Swapping side chains on a nanobody against a BsuPI domain protein

The surface this nanobody covers is made mostly of strands and loops, with a short helical piece at one edge. It mixes nonpolar side chains with polar and charged ones, including several glutamates. It belongs to an intracellular proteinase inhibitor BsuPI domain-containing protein from Paenibacillaceae, and the sequence may represent just one domain.

Target sequence: MKYAFILILVFTVACTQTNRVPKEEDFVVTVKAVDESLKSNEGIEIVAGLVNKSKNNIKILHGSPLIHVQIYDEQNKPLISIFAIDQIGIYHNIQPDEFYNADIKSFNGGKRMIKVEKPGKYTLVATASFSIELSGKERKDFKVLSEPVEIIVE

Starting nanobody: EVQLVESGGGLVQAGGSLRLSCAASGFTFSSGQMTWYRQAPGKEREWVAAILSGGATFYADSVKGRFTISRDNSKNTVYLQMNSLKPEDTAVYYCNVKLKRGSSTIRSYWGQGTQVTVSS

A model of the two together, with the target as the first chain:
Amino acid sequence: MKYAFILILVFTVACTQTNRVPKEEDFVVTVKAVDESLKSNEGIEIVAGLVNKSKNNIKILHGSPLIHVQIYDEQNKPLISIFAIDQIGIYHNIQPDEFYNADIKSFNGGKRMIKVEKPGKYTLVATASFSIELSGKERKDFKVLSEPVEIIVE
Amino acid sequence: EVQLVESGGGLVQAGGSLRLSCAASGFTFSSGQMTWYRQAPGKEREWVAAILSGGATFYADSVKGRFTISRDNSKNTVYLQMNSLKPEDTAVYYCNVKLKRGSSTIRSYWGQGTQVTVSS
């Protein structure tokens, strides 16, 4: 009888928590160059991913790619990039603190690669685009931007 | 030595405005990426707004349309104009500069921060 009371109280407290509608602040997008030494006219591997900073699993819906990485030169001119977004939906339950890098399956050799022609300082900015389905078949769209990341290419 | 000194924080009502300043010294001011970060109690530090050496500006999604980063090279100062403030903007705000050191290294330098408190 004594132990049954303790277990019931602990269980009922744990069962009262509910999920709220996710906000942009619940997510972080990161981007970085993988290699320590970066050279012009050679492939540069970029890793970008989406992180769930909330306490709850969040089911997201996205196309391919999930993340677009834009590159700016030292004069802040965007380097031209053309990509197609596959509109066939991908569902993923992103766990708290999970680093989700969905796009590795879409790239040759499983790696996101960029190439620049000239030595210099460049800036990477990543954007994740995805949706969350709400009750009643309502949907909330998200566009989450990474901090700009400078790289030096030799 | 690199020094960054934030000012302009304080207590403000929701919907109000503040302008933060970051006075910079010890480097070529125009050459650095200047970034505002913030840290709320119990949360990790997060980026807020950045201005690149070439003048391009970037904003975190939570502040886009409400905050404006700018710089004045004649005063070696970066600014954060914060409008339409919300209680969730309450945090210590930090100024940061990223500088090229050597041929391939970028280093971050931090100020000590200024408190912003937004009451409902």
């Amino acid at each position: 009888m004594k132990y049954a009371f303790i277990l019931i109280l602990v269980f009922t407290v744990a069962c009262t928590q509910t999920n709220r509608v996710p906000k942009e602040e619940d997510f972080v997008v990161t981007v970085k160059a993988v290699d320590e030494s970066l050279k012009s006219n050679e492939g540069i591997e970029i890793v970008a991913g989406l992180v769930n900073k909330s306490k709850n699993n969040i089911k997201i819906l996205h196309g391919s790619p999930l993340i677009h990485v834009q590159i700016y030169d030292e004069q802040n001119k965007p380097l031209i990039s053309i990509f197609a977004i596959d509109q066939i939906g991908i569902y993923h339950n992103i766990q708290p603190d999970e680093f989700y890098n969905a796009d590795i399956k879409s790239f040759n050799g499983g790696k996101r690669m960029i190439k620049v022609e000239k030595p210099g300082k460049y800036t990477l900015v990543a954007t994740a685009s995805f949706s969350i389905e709400l009750s009643g078949k309502e949907r909330k769209d998200f566009k989450v931007l990474s901090e700009p990341v400078e790289i030096i290419v030799e | 030595e690199v020094q960054l000194v934030e000012s302009g924080g304080g207590l403000v009502q929701a919907g109000g405005s503040l302008r933060l300043s970051c006075a910079a010294s010890g480097f070529t001011f125009s050459s650095g990426q200047m970034t505002w970060y913030r840290q709320a109690p119990g949360k990790e530090r997060e980026w807020v707004a950045a201005i690149l050496s070439g003048g391009a500006t970037f904003y975190a999604d939570s502040v886009k349309g409400r905050f404006t980063i700018s710089r004045d090279n004649s005063k070696n100062t970066v600014y954060l104009q914060m409008n339409s403030l919300k209680p969730e903007d309450t945090a210590v705000y930090y100024c940061n500069v990223k500088l090229k050191r050597g041929s391939s290294t970028i280093r971050s330098y931090w100020g000590q921060g200024t408190q912003v408190t937004v009451s409902s």

All structures and effects on binding here are a prediction model's plausible estimates, and none is measured. Residues are numbered sequentially along each chain, not by an antibody scheme. Every swap is in the nanobody, and each mutant is built on and compared with the incumbent, the best design so far.

What does K98H do in CDR3? It is predicted to impair binding severely. The lysine forms a salt bridge with the target's E147, whereas the mutant cannot be placed on the target with confidence. Histidine is shorter and mostly uncharged, so it probably cannot maintain that pairing.

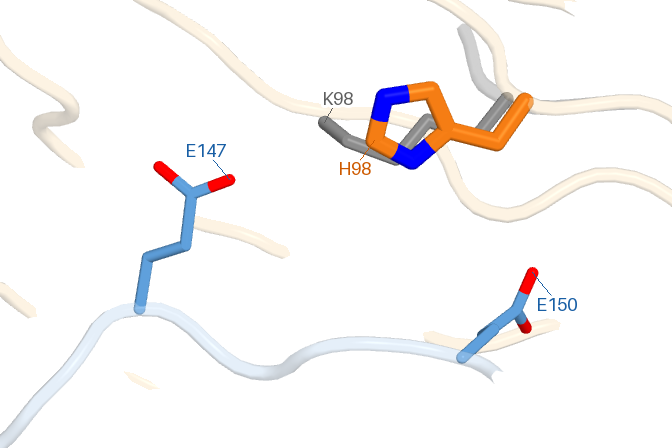
K98H beside target E147 and E150, with the old side chain gray, the new one orange and target residues blue. The close-ups each come from a single predicted structure, whose polar contacts are dashed; the description keeps to bonds found in a majority of the models.

How does T105P, in the same loop, fare? Computed binding goes down sharply, and no reliable pose emerges. The threonine only grazes the target's I152, so lost contact explains little. Proline restricts the backbone and may distort CDR3.

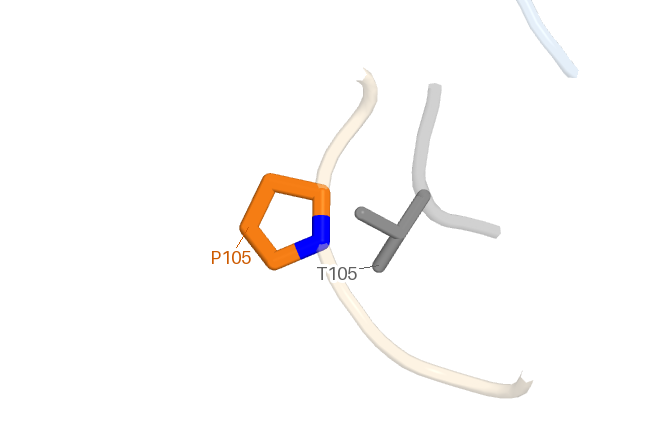
T105P, with no target residue near enough to draw.

What about S53R+G55L+S103R, spanning CDR2 and CDR3? This mutant is predicted to bind more weakly. The original residues hardly touch the target. R53 now lies against target K121 and forms a salt bridge with E150, R103 forms one with target E154, and L55 stays marginal. Meanwhile, the nanobody's S31 loses its backbone hydrogen bond to target K121, and its L52 leaves target N76. New charge pairs need not add up to a gain, though no single swap can be blamed.

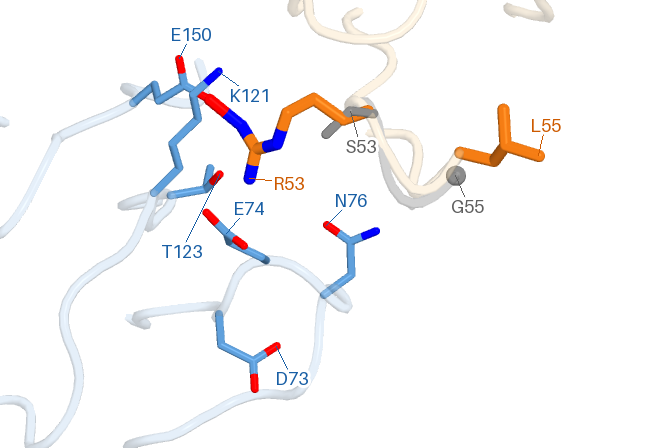
S53R and G55L among target residues including N76, K121 and E150.

Does L52Y in CDR2 change the picture? The modelled interaction gets much weaker. The leucine nestles against the target's N76, T123 and P148, while the tyrosine mutant has no dependable pose. The ring is plausibly too bulky for that space.

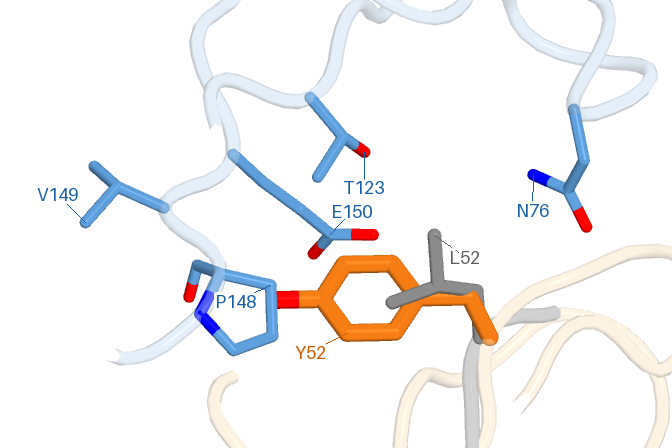
L52Y laid onto the incumbent's pose, near target N76, T123 and P148.

What follows from K100V in CDR3? The mutant is expected to be a weaker binder. Both lysine and valine rest on the target's I152, and the nanobody's S104 now joins in, but its L52 loses touch with target N76. These contacts leave the cause unclear, although removing a positive charge from near an acidic surface may contribute.

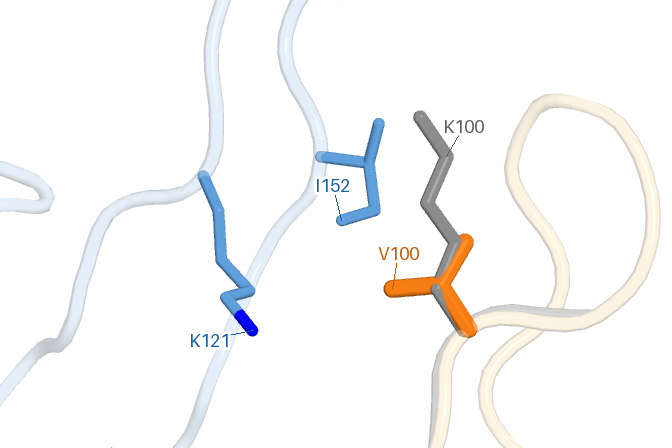
K100V with target K121 and I152.

And Y59I, at the end of CDR2? This swap is predicted to improve binding, and the mutant becomes the incumbent. Tyrosine and isoleucine alike only brush the target's L145, so direct contacts do not account for the gain. An effect on the neighbouring backbone is possible.

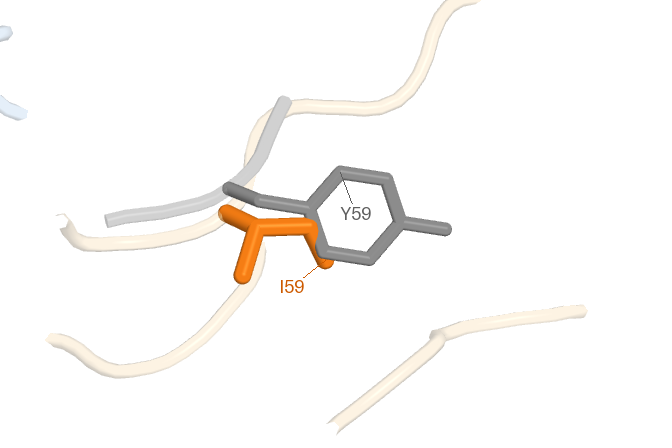
Y59I, with no target residue within drawing range.

With I59 in place, what does S31F+L52E+T105E do across the three CDRs? Computed binding falls steeply, and the pose becomes uncertain. In the incumbent, S31 makes a backbone hydrogen bond to target K121, L52 sits against target N76, T123 and P148, and T105 is peripheral. Putting a charge in the leucine's snug site is a reasonable suspect, but the swaps cannot be judged separately.

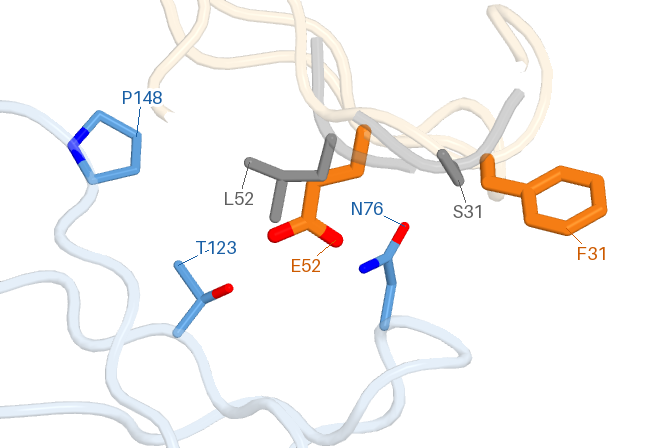
S31F and L52E overlaid on the incumbent's pose, with target N76, T123 and P148.

How does S31G+A56E+F58Y in CDR1 and CDR2 compare? It is predicted to bind far more weakly, with no trustworthy placement. All three original residues make contact: S31 with target K121, A56 with target N76 through packing and a backbone hydrogen bond, and F58 with target Y72, V125, L145 and P148. A charge or hydroxyl may sit poorly by that largely nonpolar patch, and glycine may loosen CDR1, but which matters is unresolved.

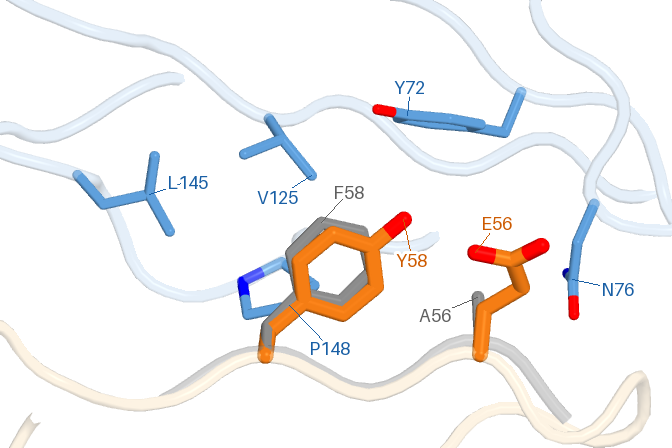
F58Y and A56E superimposed on the incumbent's pose, by target Y72, N76, V125, L145 and P148.

What happens with A56L alone? The modelled interaction gets stronger, making this the new incumbent. Leucine keeps alanine's packing and backbone hydrogen bond with the target's N76 and also reaches the target's Y72. The longer nonpolar side chain probably covers aromatic surface that a methyl group leaves open.

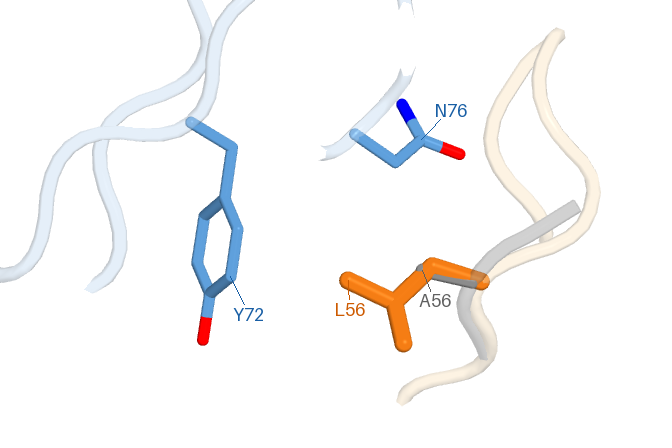
A56L next to target Y72 and N76.

Back in CDR3, what is the effect of K98Y? The mutant is expected to be a much weaker binder, and its pose is in doubt. Like histidine, tyrosine puts a ring in place of the lysine that pairs with target E147. Both results suggest that this position suits a flexible, positively charged side chain.

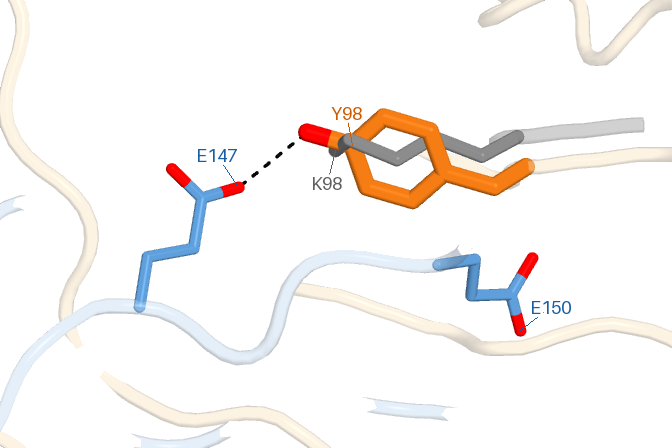
K98Y near target E147 and E150.

Where does G54R+L56I+S103R, in CDR2 and CDR3, lead? Computed binding goes down a long way. R54 keeps the backbone hydrogen bond to target N76 and adds packing on Q75 and N76, while position 103 stays barely involved. I56 still touches target Y72 and N76, but the backbone bonds from nanobody positions 55 and 56 to N76 disappear. The nanobody's L52 also leaves target P148, and its S62 leaves target E25. Replacing a glycine or branching a side chain near the backbone could each reshape the CDR2 turn.

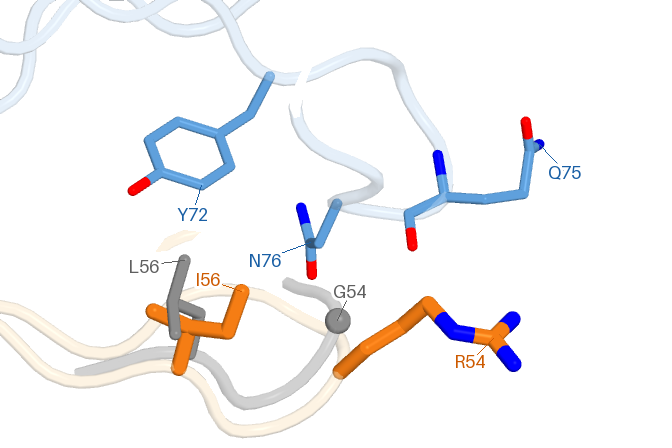
L56I and G54R with target Y72, Q75 and N76.

What does F58I bring to CDR2? It is predicted to impair binding greatly. The phenylalanine spans the target's Y72, V125 and P148, whereas isoleucine reaches only P148. The nanobody's G55 and L56 also lose their backbone bonds to target N76, and its I106 leaves target I151. The broad ring seems both to cover the patch and to steady the loop beside it.

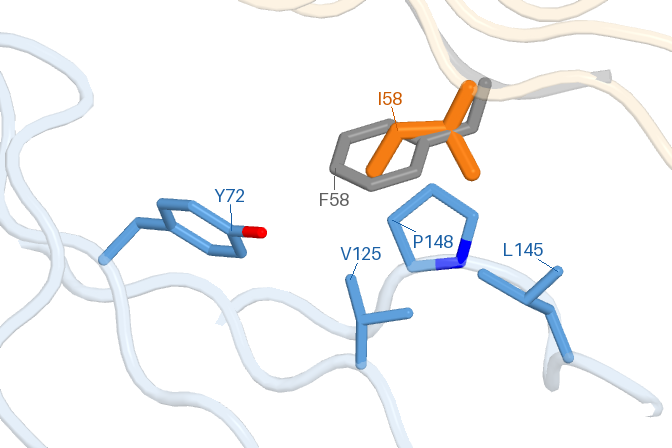
F58I facing target Y72, V125, L145 and P148.

How does CDR1 respond to F29V+S31Q+Q33M? This mutant is predicted to bind more tightly and takes over as incumbent. Position 29 has no lasting target contact either way, and Q31 gives up serine's backbone bond to target K121. M33 trades glutamine's hydrogen bond to the backbone of target P148 for packing on that proline, while staying against target E150. The nanobody's L52 comes off P148. Methionine's nonpolar fit may help, but the gain belongs to the three swaps together.

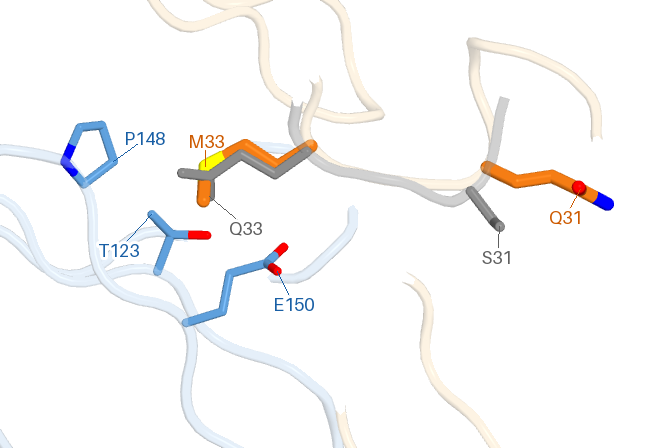
Q33M and S31Q with target T123, P148 and E150.

What comes of I106L in CDR3? Computed binding is essentially unchanged, so the incumbent stays. Either isomer lies against the target's E150 and I152. The nanobody's Q31 gains a backbone bond to target K121, and its S104 gains packing and a hydrogen bond with target E154, without evident benefit. The site appears to accept both shapes.

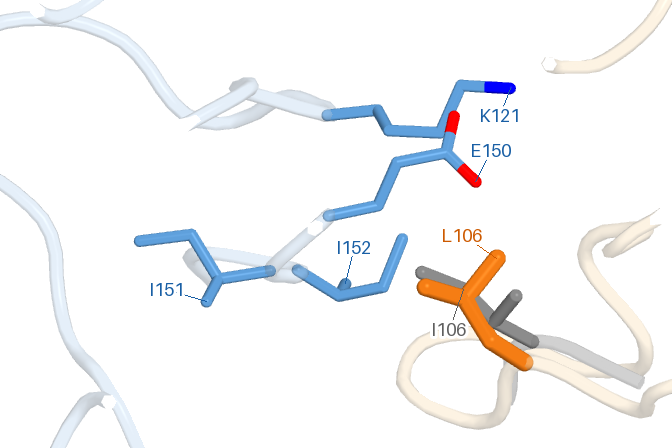
I106L alongside target K121, E150, I151 and I152.

And what of S53I in CDR2? The modelled interaction gets far weaker, leaving no credible pose. The serine scarcely meets the target's E74 and N76, so its contacts do not explain the drop. A bulkier side chain may crowd the turn, which would also fit the earlier mutant containing S53R.

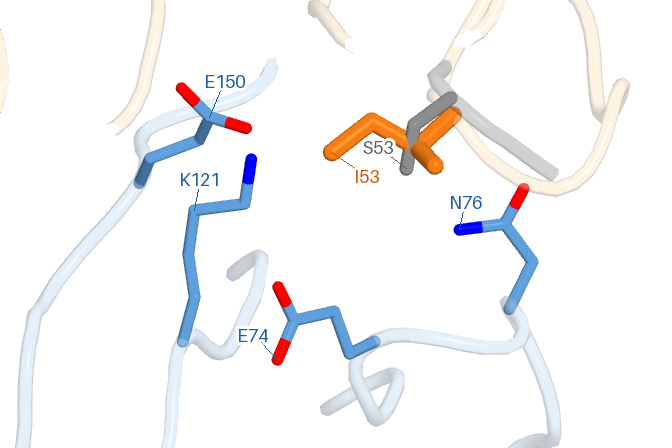
S53I placed on the incumbent's pose, with target E74, N76, K121 and E150.

The best design overall carries F29V+S31Q+Q33M+A56L+Y59I. It is predicted to bind far more tightly than the starting nanobody, with a confidently modelled interface.

Its sequence: EVQLVESGGGLVQAGGSLRLSCAASGFTVSQGMMTWYRQAPGKEREWVAAILSGGLTFIADSVKGRFTISRDNSKNTVYLQMNSLKPEDTAVYYCNVKLKRGSSTIRSYWGQGTQVTVSS

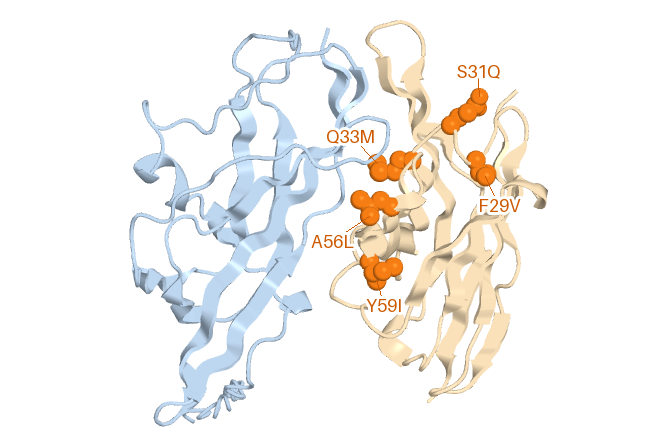
The whole final complex, with the target pale blue, the nanobody pale orange and side chains that differ from the start as orange spheres.

The predictions favor a binder that covers the nonpolar patch around the target's Y72, V125, L145 and P148. In the nanobody, that means phenylalanine at 58 and leucine at 56, with leucine at 52 against target N76 and T123. They also favor a compact turn, with serine at 53 and glycines at 54 and 55, where the backbone of 54 through 56 bonds to target N76. Isoleucine is preferred to tyrosine at 59, and methionine at 33 is supported as part of the CDR1 trio.

The framework contributes contacts that no swap tests: W47 lies along target L145 through P148, Y37 hydrogen bonds to target E147, and D61 bonds to the backbone of target L145. In CDR3, the predictions favor isoleucine or leucine at 106 and lysine at 100, both against target I152. They also favor lysine at 98, although its salt bridge to target E147 is not among the final model's contacts. They argue against rings at 52 or 98, isoleucine at 53 or 58, valine at 100 and proline at 105, and against assuming that an extra salt bridge makes up for contacts lost elsewhere.